# Mutating a nanobody against a DUF4440 protein

The target, a DUF4440 domain-containing protein from Candidatus Koribacter versatilis: MSSVEDEIRRVEERLRIAQLHCDPKVLDQLLDERMLLLSDGQPYFAKARIMEMYAPHAGPHLKSIHWRDSKIINFGTAAIVICRGEYISDQFNISLEFMRFWLHKGGQWKLIAGTISQPTTD

The starting nanobody, our first reference: QVQLVESGGGSVQAGGSLRLSCAASGSIFRIIVVGWYRQAPGKQRELVAAIYLNGSTKYADFVKGRFTISRDNAKNTVYLQMNSLKPEDTAVYYCKASKLLGAVGPLAYDYWGQGTQVTVSS

Predicted structure:
Amino acid sequence: MSSVEDEIRRVEERLRIAQLHCDPKVLDQLLDERMLLLSDGQPYFAKARIMEMYAPHAGPHLKSIHWRDSKIINFGTAAIVICRGEYISDQFNISLEFMRFWLHKGGQWKLIAGTISQPTTD
Amino acid sequence: QVQLVESGGGSVQAGGSLRLSCAASGSIFRIIVVGWYRQAPGKQRELVAAIYLNGSTKYADFVKGRFTISRDNAKNTVYLQMNSLKPEDTAVYYCKASKLLGAVGPLAYDYWGQGTQVTVSS
């Protein structure tokens, strides 16, 4: 039992719901100002781009998001989450592999980095 | 990241046909929709047709059965078959691919090709 792991499960759920409902206020609270995203070979500072993309009617309408097979690696003031994310809409169903890096700072958990990759086909 | 290369444009007489191709390369594993857009001089860029990951399609009203969007997944290529061309179809045609931004939201970023000129003379 660890309070860090429970806290991480809570922010992971907040992230899922905020994405599903396009809630920029919650995303702003969760994302660090210098968050790095590695999705296509080169990391980039993603927060400003993400926040701009939350304009009204932006992006695809999702029916559900699921975090599958989540593993939390606890470092005390930091944690790494590895999971498979399923994104489901009327027009697509896609699975992605995630690694998310959380840092506890200023009394709250902030997402400081993440990676997106293609699922392996074992 | 994602590169889109359009081809198949050119000049044709009214009533003629052209087939545009959009070949995608790079990190394409989470592209959820590919579309064709056009822009005539002095006008706004407008949707012509789109094809989603599940194969469903959308057409602008002015297309009305004259154009067909299709794809070849083995070649990572989307086609626009344009029949019964009219002078008002004269424009630069652009391919757009929308890629799911999975780490933090349901939003997608768009990648654009450089465009291919279609000219329809009366």

Numbering is sequential along each chain, without an antibody scheme. The site combined hydrophobic strand residues of the target (Y87, L96, F98, I116), helix residues (Q19, I50, M53) and loops carrying D40, Y54, P60 and D90 to F92. The nanobody's CDR1 lay by D40 and L96, CDR2 met Q91 and F92, and CDR3 ran between the strands and helices. All structures and binding verdicts here were predicted by computer, and none was measured.

## 1. F29->S and L53->A

This variant was less likely to bind, by the model. In CDR1, F29 had rested on target L96, S117 and Q118, while L53 in CDR2 covered target F92. No reliable pose emerged, but both mutations removed hydrophobic surface, which plausibly mattered.

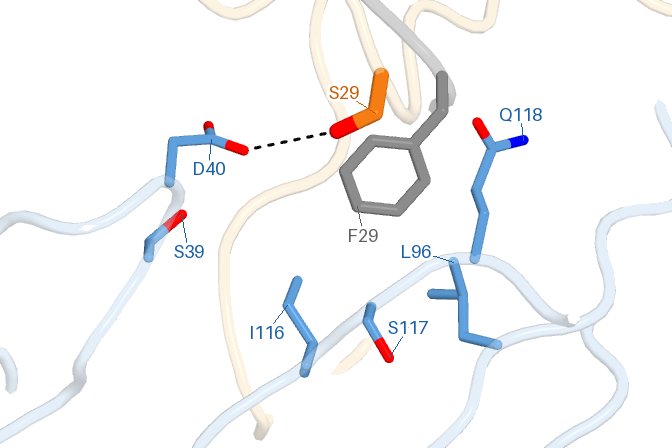
F29->S beside target D40, L96, S117 and Q118, with the old side chain gray, the new one orange and target residues blue. The close-ups each come from a single predicted structure, whose polar contacts are dashed; some don't hold up in repeat predictions, and the text doesn't count them.

## 2. L53->A and S56->A

The model rated this CDR2 pair less likely to bind and could not place it confidently. S56 had only grazed target Q91, so I would suspect the loss of leucine against target F92, although L53->A was never tested alone.

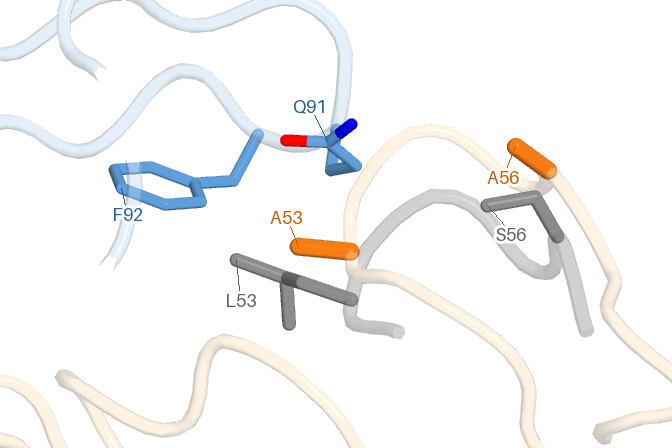
L53->A and S56->A with target Q91 and F92.

## 3. G105->F and Y109->K

Predicted binding became less likely. In CDR3, the G105 backbone had hydrogen-bonded to target Q19, and Y109 had bonded to target Y44 while leaning on M53. The new pose was uncertain. Phenylalanine may have crowded the loop, and lysine put a charge beside a nonpolar patch.

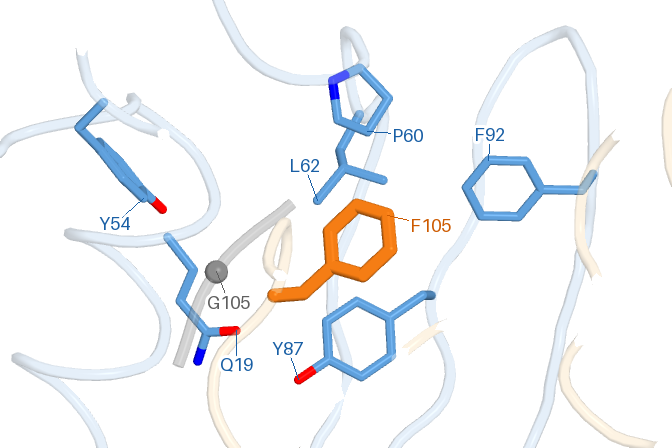
G105->F among target Q19, Y54, P60 and L62.

## 4. F29->L and G102->A

These mutations left the nanobody less likely to bind in the model, with no dependable pose. Leucine kept position 29 hydrophobic but gave up the flat ring on target L96. G102 in CDR3 had made a backbone hydrogen bond to target Y87, perhaps in a geometry that even a methyl group disturbs.

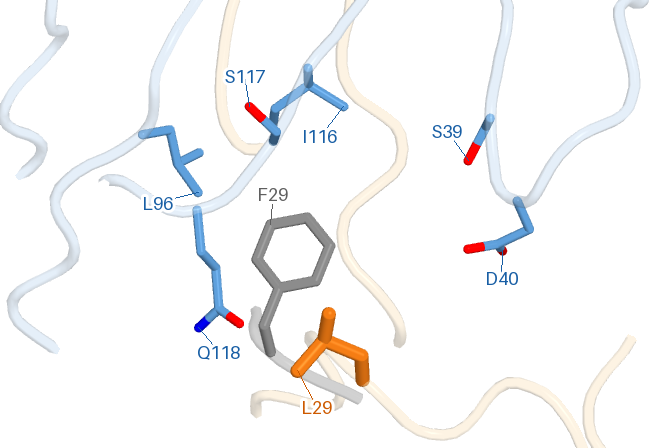
L29 from F29->L near target L96, S117 and Q118.

## 5. L107->F, Y109->D and Y111->H

By the model, this CDR3 variant was about as likely to bind as the reference, which was retained. F107 kept leucine's contacts with target M53 and Y54 and exchanged A58 for C22. D109 formed a salt bridge with target R49 but sat near the like-charged D40. H111 made no lasting contact, and binder L101 lost target M53. Gains and losses may have cancelled.

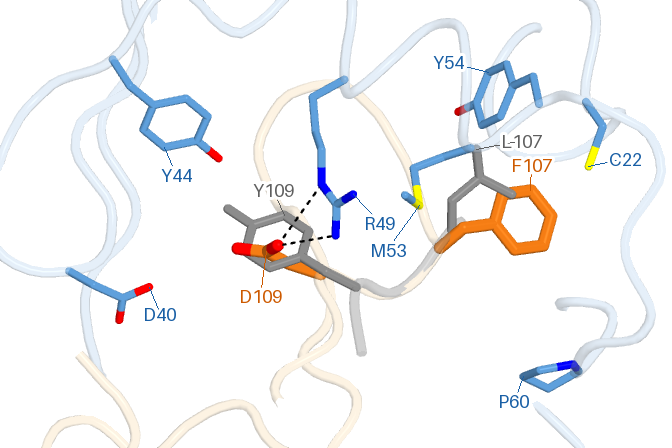
L107->F and Y109->D with target C22, D40, R49, M53 and Y54.

## 6. L100->V and L101->F

Binding was predicted to be less likely. These CDR3 leucines had lain against target Y87 and M53, respectively. Both replacements were hydrophobic, so shape may have been the difficulty, but no pose was firm enough to show it.

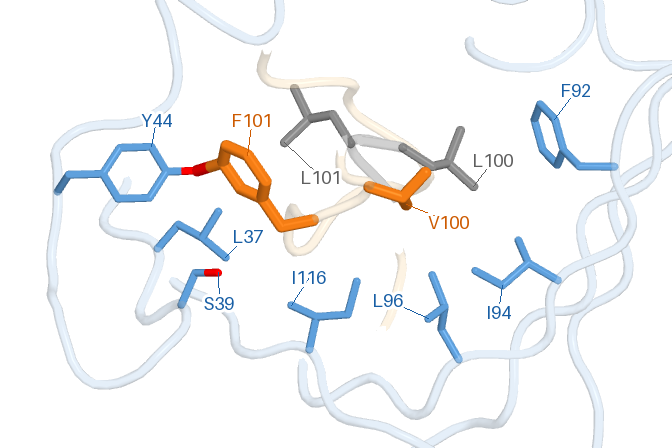
L100->V and L101->F amid target L37, Y44, F92 and L96.

## 7. L100->S, G105->F and Y111->W

The model judged this variant far less likely to bind and gave no trustworthy pose. Serine removed the hydrophobic cover on target Y87, and phenylalanine again replaced the glycine beside target Q19. Y111 had hardly reached target D40, making the other two mutations the more natural suspects.

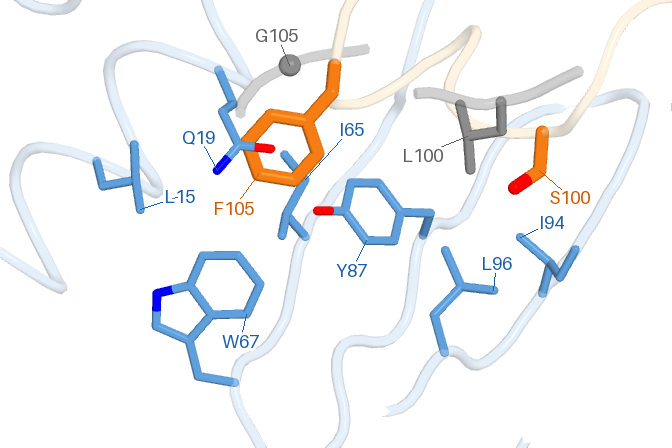
G105->F and L100->S laid onto the earlier design's pose, with target L15, Q19, W67 and Y87.

## 8. N54->R and G102->F

This pair came out less likely to bind, by the model. N54 in CDR2 had hydrogen-bonded to the backbones of target D90 and Q91. A long arginine might not preserve that close fit, and a ring at binder 102 might displace the backbone from target Y87. The pose was too uncertain to tell.

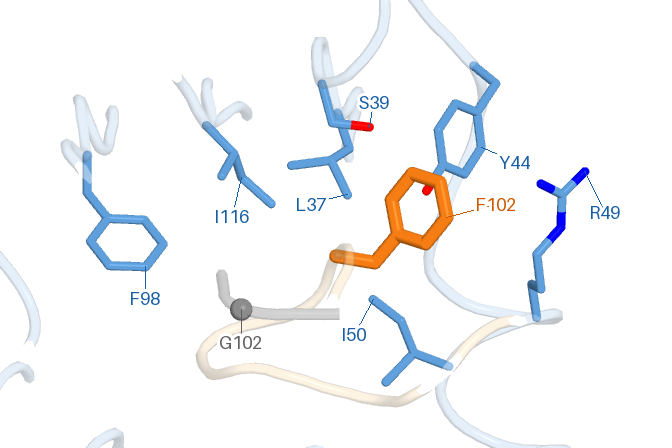
G102->F laid onto the earlier design's pose, with target L37, Y44, I50 and F98.

## 9. F29->M, G102->I and Y109->R

The prediction was that these made binding less likely, and the pose was unresolved. The variant lost the rings against target L96 and M53 and put a branched side chain on the glycine bonded to target Y87. Every replacement of G102 had now fared poorly, though always alongside other mutations.

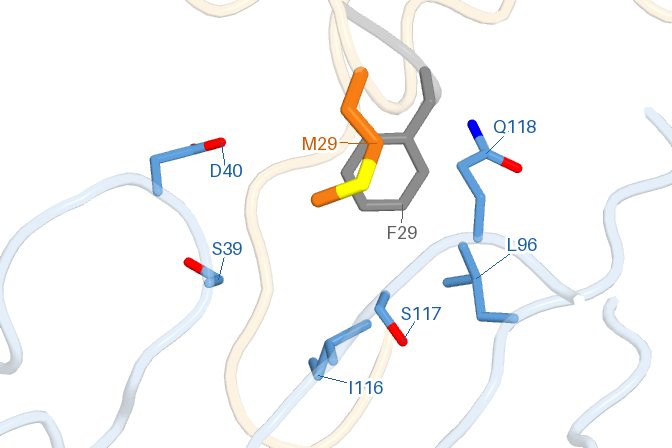
F29->M against target L96, I116, S117 and Q118.

## 10. R30->K, A103->L and L107->I

In the model, this combination was less likely to bind. R30 in CDR1 had paired with target D40 and lain along L96 and I116. In CDR3, A103 had touched target F98 and I116, and L107 had covered target M53, Y54 and A58. All three mutations preserved charge or hydrophobicity, and without a credible pose the loss could not be assigned.

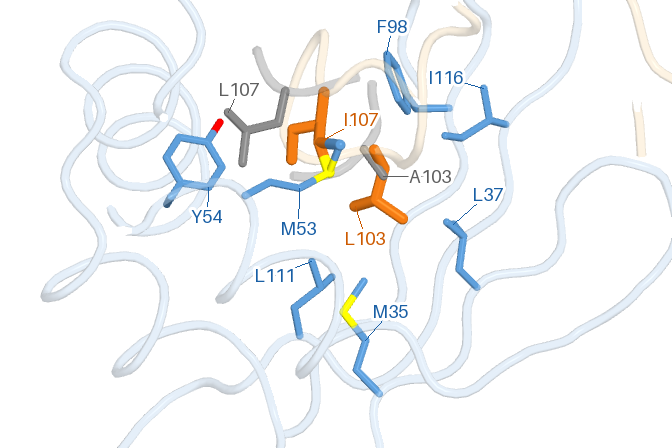
A103->L and L107->I with target L37, M53, Y54, F98 and I116.

## 11. A103->L, A108->V and Y109->I

This variant was far more likely to bind, by the model, and became the reference. L103 kept alanine's contacts and reached further, to target L37, R100 and G114, while its backbone now bonded to target Y87 as well as Q19. V108 settled on target P60, which alanine had only brushed. I109 gave up target Y44 and M53 for F45, which binder L101 also reached, while V104 lost target L31 and M35.

Better filling of hydrophobic space seems the likely explanation. A103->L had also been in variant 10, however, so its companions evidently mattered.

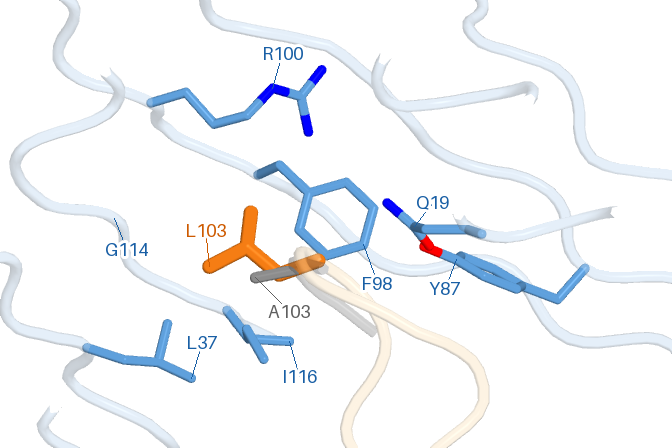
A103->L among target Q19, L37, Y87, F98, R100 and I116.

## 12. S56->Q and G105->S

Predicted binding became more likely, and both mutations were carried forward. Q56 reached the backbone of target D90 with a hydrogen bond and lay against Q91. S105 restored the backbone bond to target Q19, which G105 no longer made in the reference. A small polar residue apparently fitted where phenylalanine may not have. Nearby, binder L103 gained target T115, while P106 lost target C22 and L62.

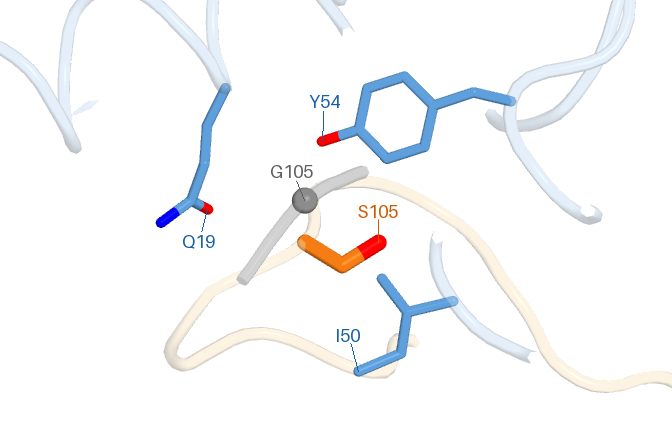
G105->S with target Q19, I50 and Y54.

## 13. L100->W, L101->S and L103->F

The model found this variant far less likely to bind. W100 spread from target Y87 to P60, F92 and I94, but S101 abandoned target F45 and M53. F103 remained among the hydrophobic strand residues yet lost the backbone bonds to target Q19 and Y87, and binder R30 let go of target S39 and I116. The larger rings may have pushed CDR3 out of position.

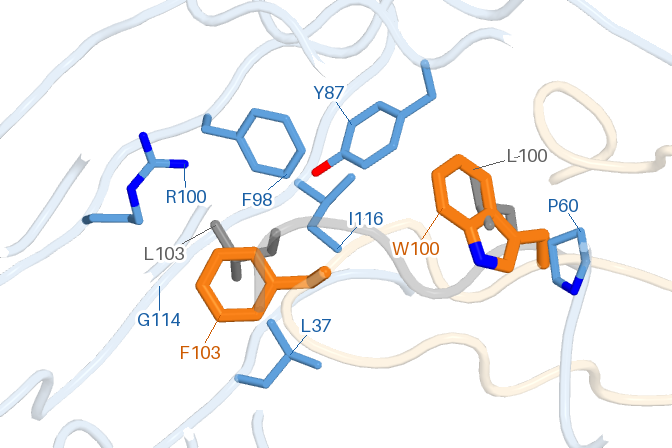
L103->F and L100->W with target L37, P60, Y87, F98 and I116.

## 14. I32->Y and L100->W

With these two mutations, binding was far less likely in the model. Y32 in CDR1 touched target P60 and F92, just as isoleucine had. W100 extended onto those same residues, and to L62 and L96, while binder L101 lost target F45 and M53. I would infer crowding, since the broader tryptophan contact again came with losses next door.

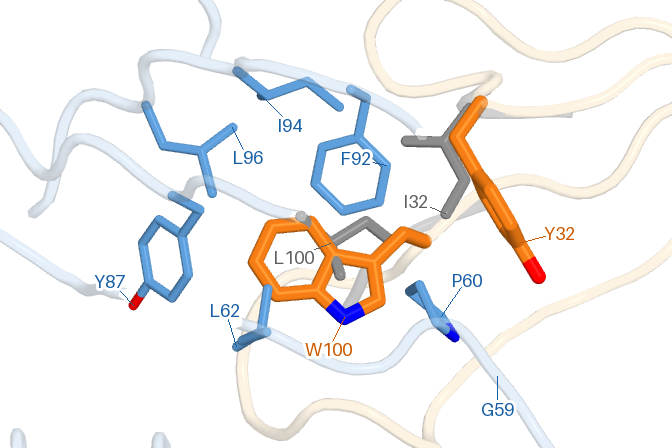
L100->W and I32->Y around target P60, L62, Y87 and F92.

## 15. V104->A and V108->I

This CDR3 pair was far less likely to bind, by the model. A104 kept target L31 but no longer reached L37, while I108 sat on target P60 as valine had. Alanine may have left a hydrophobic cavity, but such modest contact changes do not fully explain so large a drop.

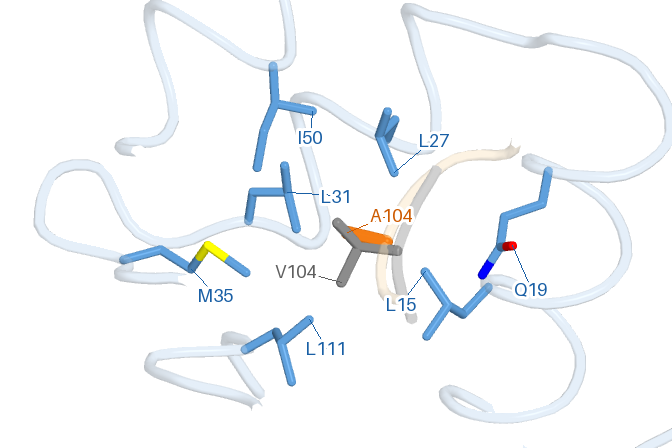
V104->A with target L15, L31, M35, I50 and L111.

## 16. Q56->S and P106->A

The model considered this variant more likely to bind, and it became the reference. Restoring S56 gave up the bond to target D90, which was thus dispensable here. A106 stayed on target Q19 but lost Y54, while binder F29 gained target I116 and R30 lost I94. The contacts offer little explanation. Removing proline's constraint may have let CDR3 settle better.

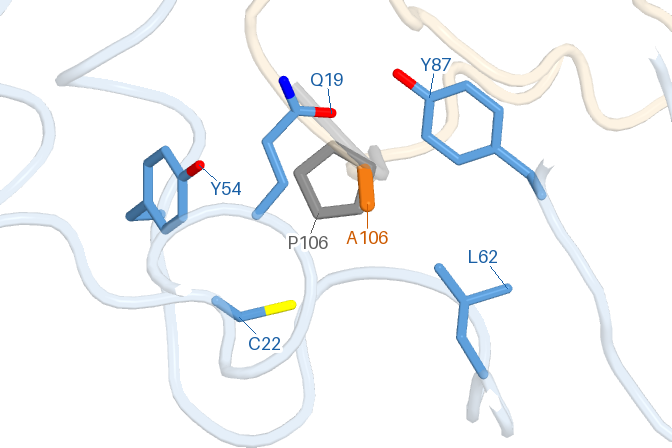
P106->A beside target Q19, C22, Y54 and L62.

## 17. L53->S, L103->G and V108->A

These mutations lowered the predicted likelihood of binding. G103 kept backbone bonds to target Q19 and Y87 but lost all of leucine's packing. S53 scarcely met target F92, and A108 fell away from target P60. Binder R30 and K99 regained salt bridges to target D40, apparently too little to replace the hydrophobic contact.

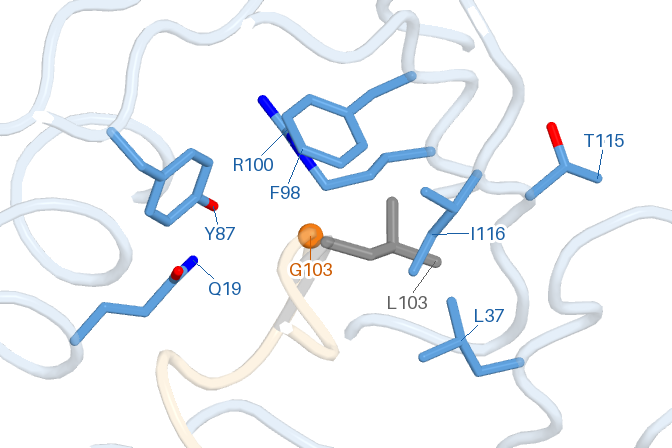
L103->G among target Q19, L37, Y87, F98 and I116.

## The final design

The best design was variant 16: QVQLVESGGGSVQAGGSLRLSCAASGSIFRIIVVGWYRQAPGKQRELVAAIYLNGSTKYADFVKGRFTISRDNAKNTVYLQMNSLKPEDTAVYYCKASKLLGLVSALVIDYWGQGTQVTVSS

It carried A103->L, G105->S, P106->A, A108->V and Y109->I, all in CDR3. By the model, it was far more likely to bind than the starting nanobody, and its interface was confidently predicted.

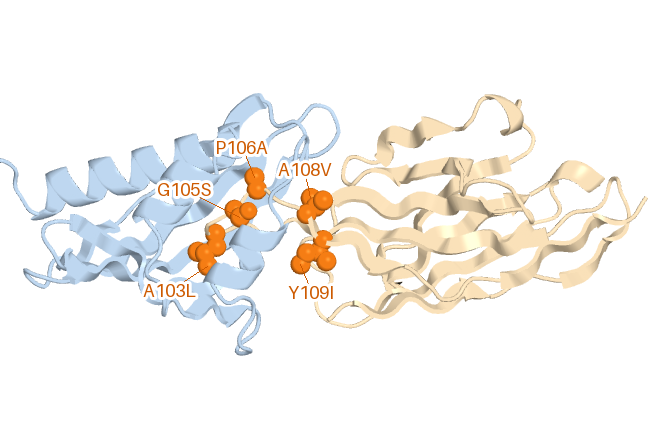
The final complex, target pale blue and nanobody pale orange, with side chains that differ from the start as orange spheres.

## What this target wants

No mutation was tested alone, so these preferences are inferences. The predictions favor a CDR3 of medium-sized aliphatic residues: L103 against target L37, F98 and I116, V104 on L31 and L37, L100 on Y87, and L101 and L107 around M53. At the edges, V108 suited target P60 and I109 suited F45. Small residues were favored at binder 102, 105 and 106, with S105 ending up bonded to target Y54 and the L103 backbone to target Q19, Y87 and R100.

Outside CDR3, the predictions favor keeping F29 and R30 over target L96 and I116, I32 and L53 on target F92, and N54 against the target's D90 and Q91 backbone. They argue against large rings at binder 100, 102, 103 and 105, positive charge at 109, and trimming hydrophobic side chains at 53, 103 or 104. The final design had no salt bridge to target D40, suggesting that close hydrophobic fit and backbone hydrogen bonds counted for more.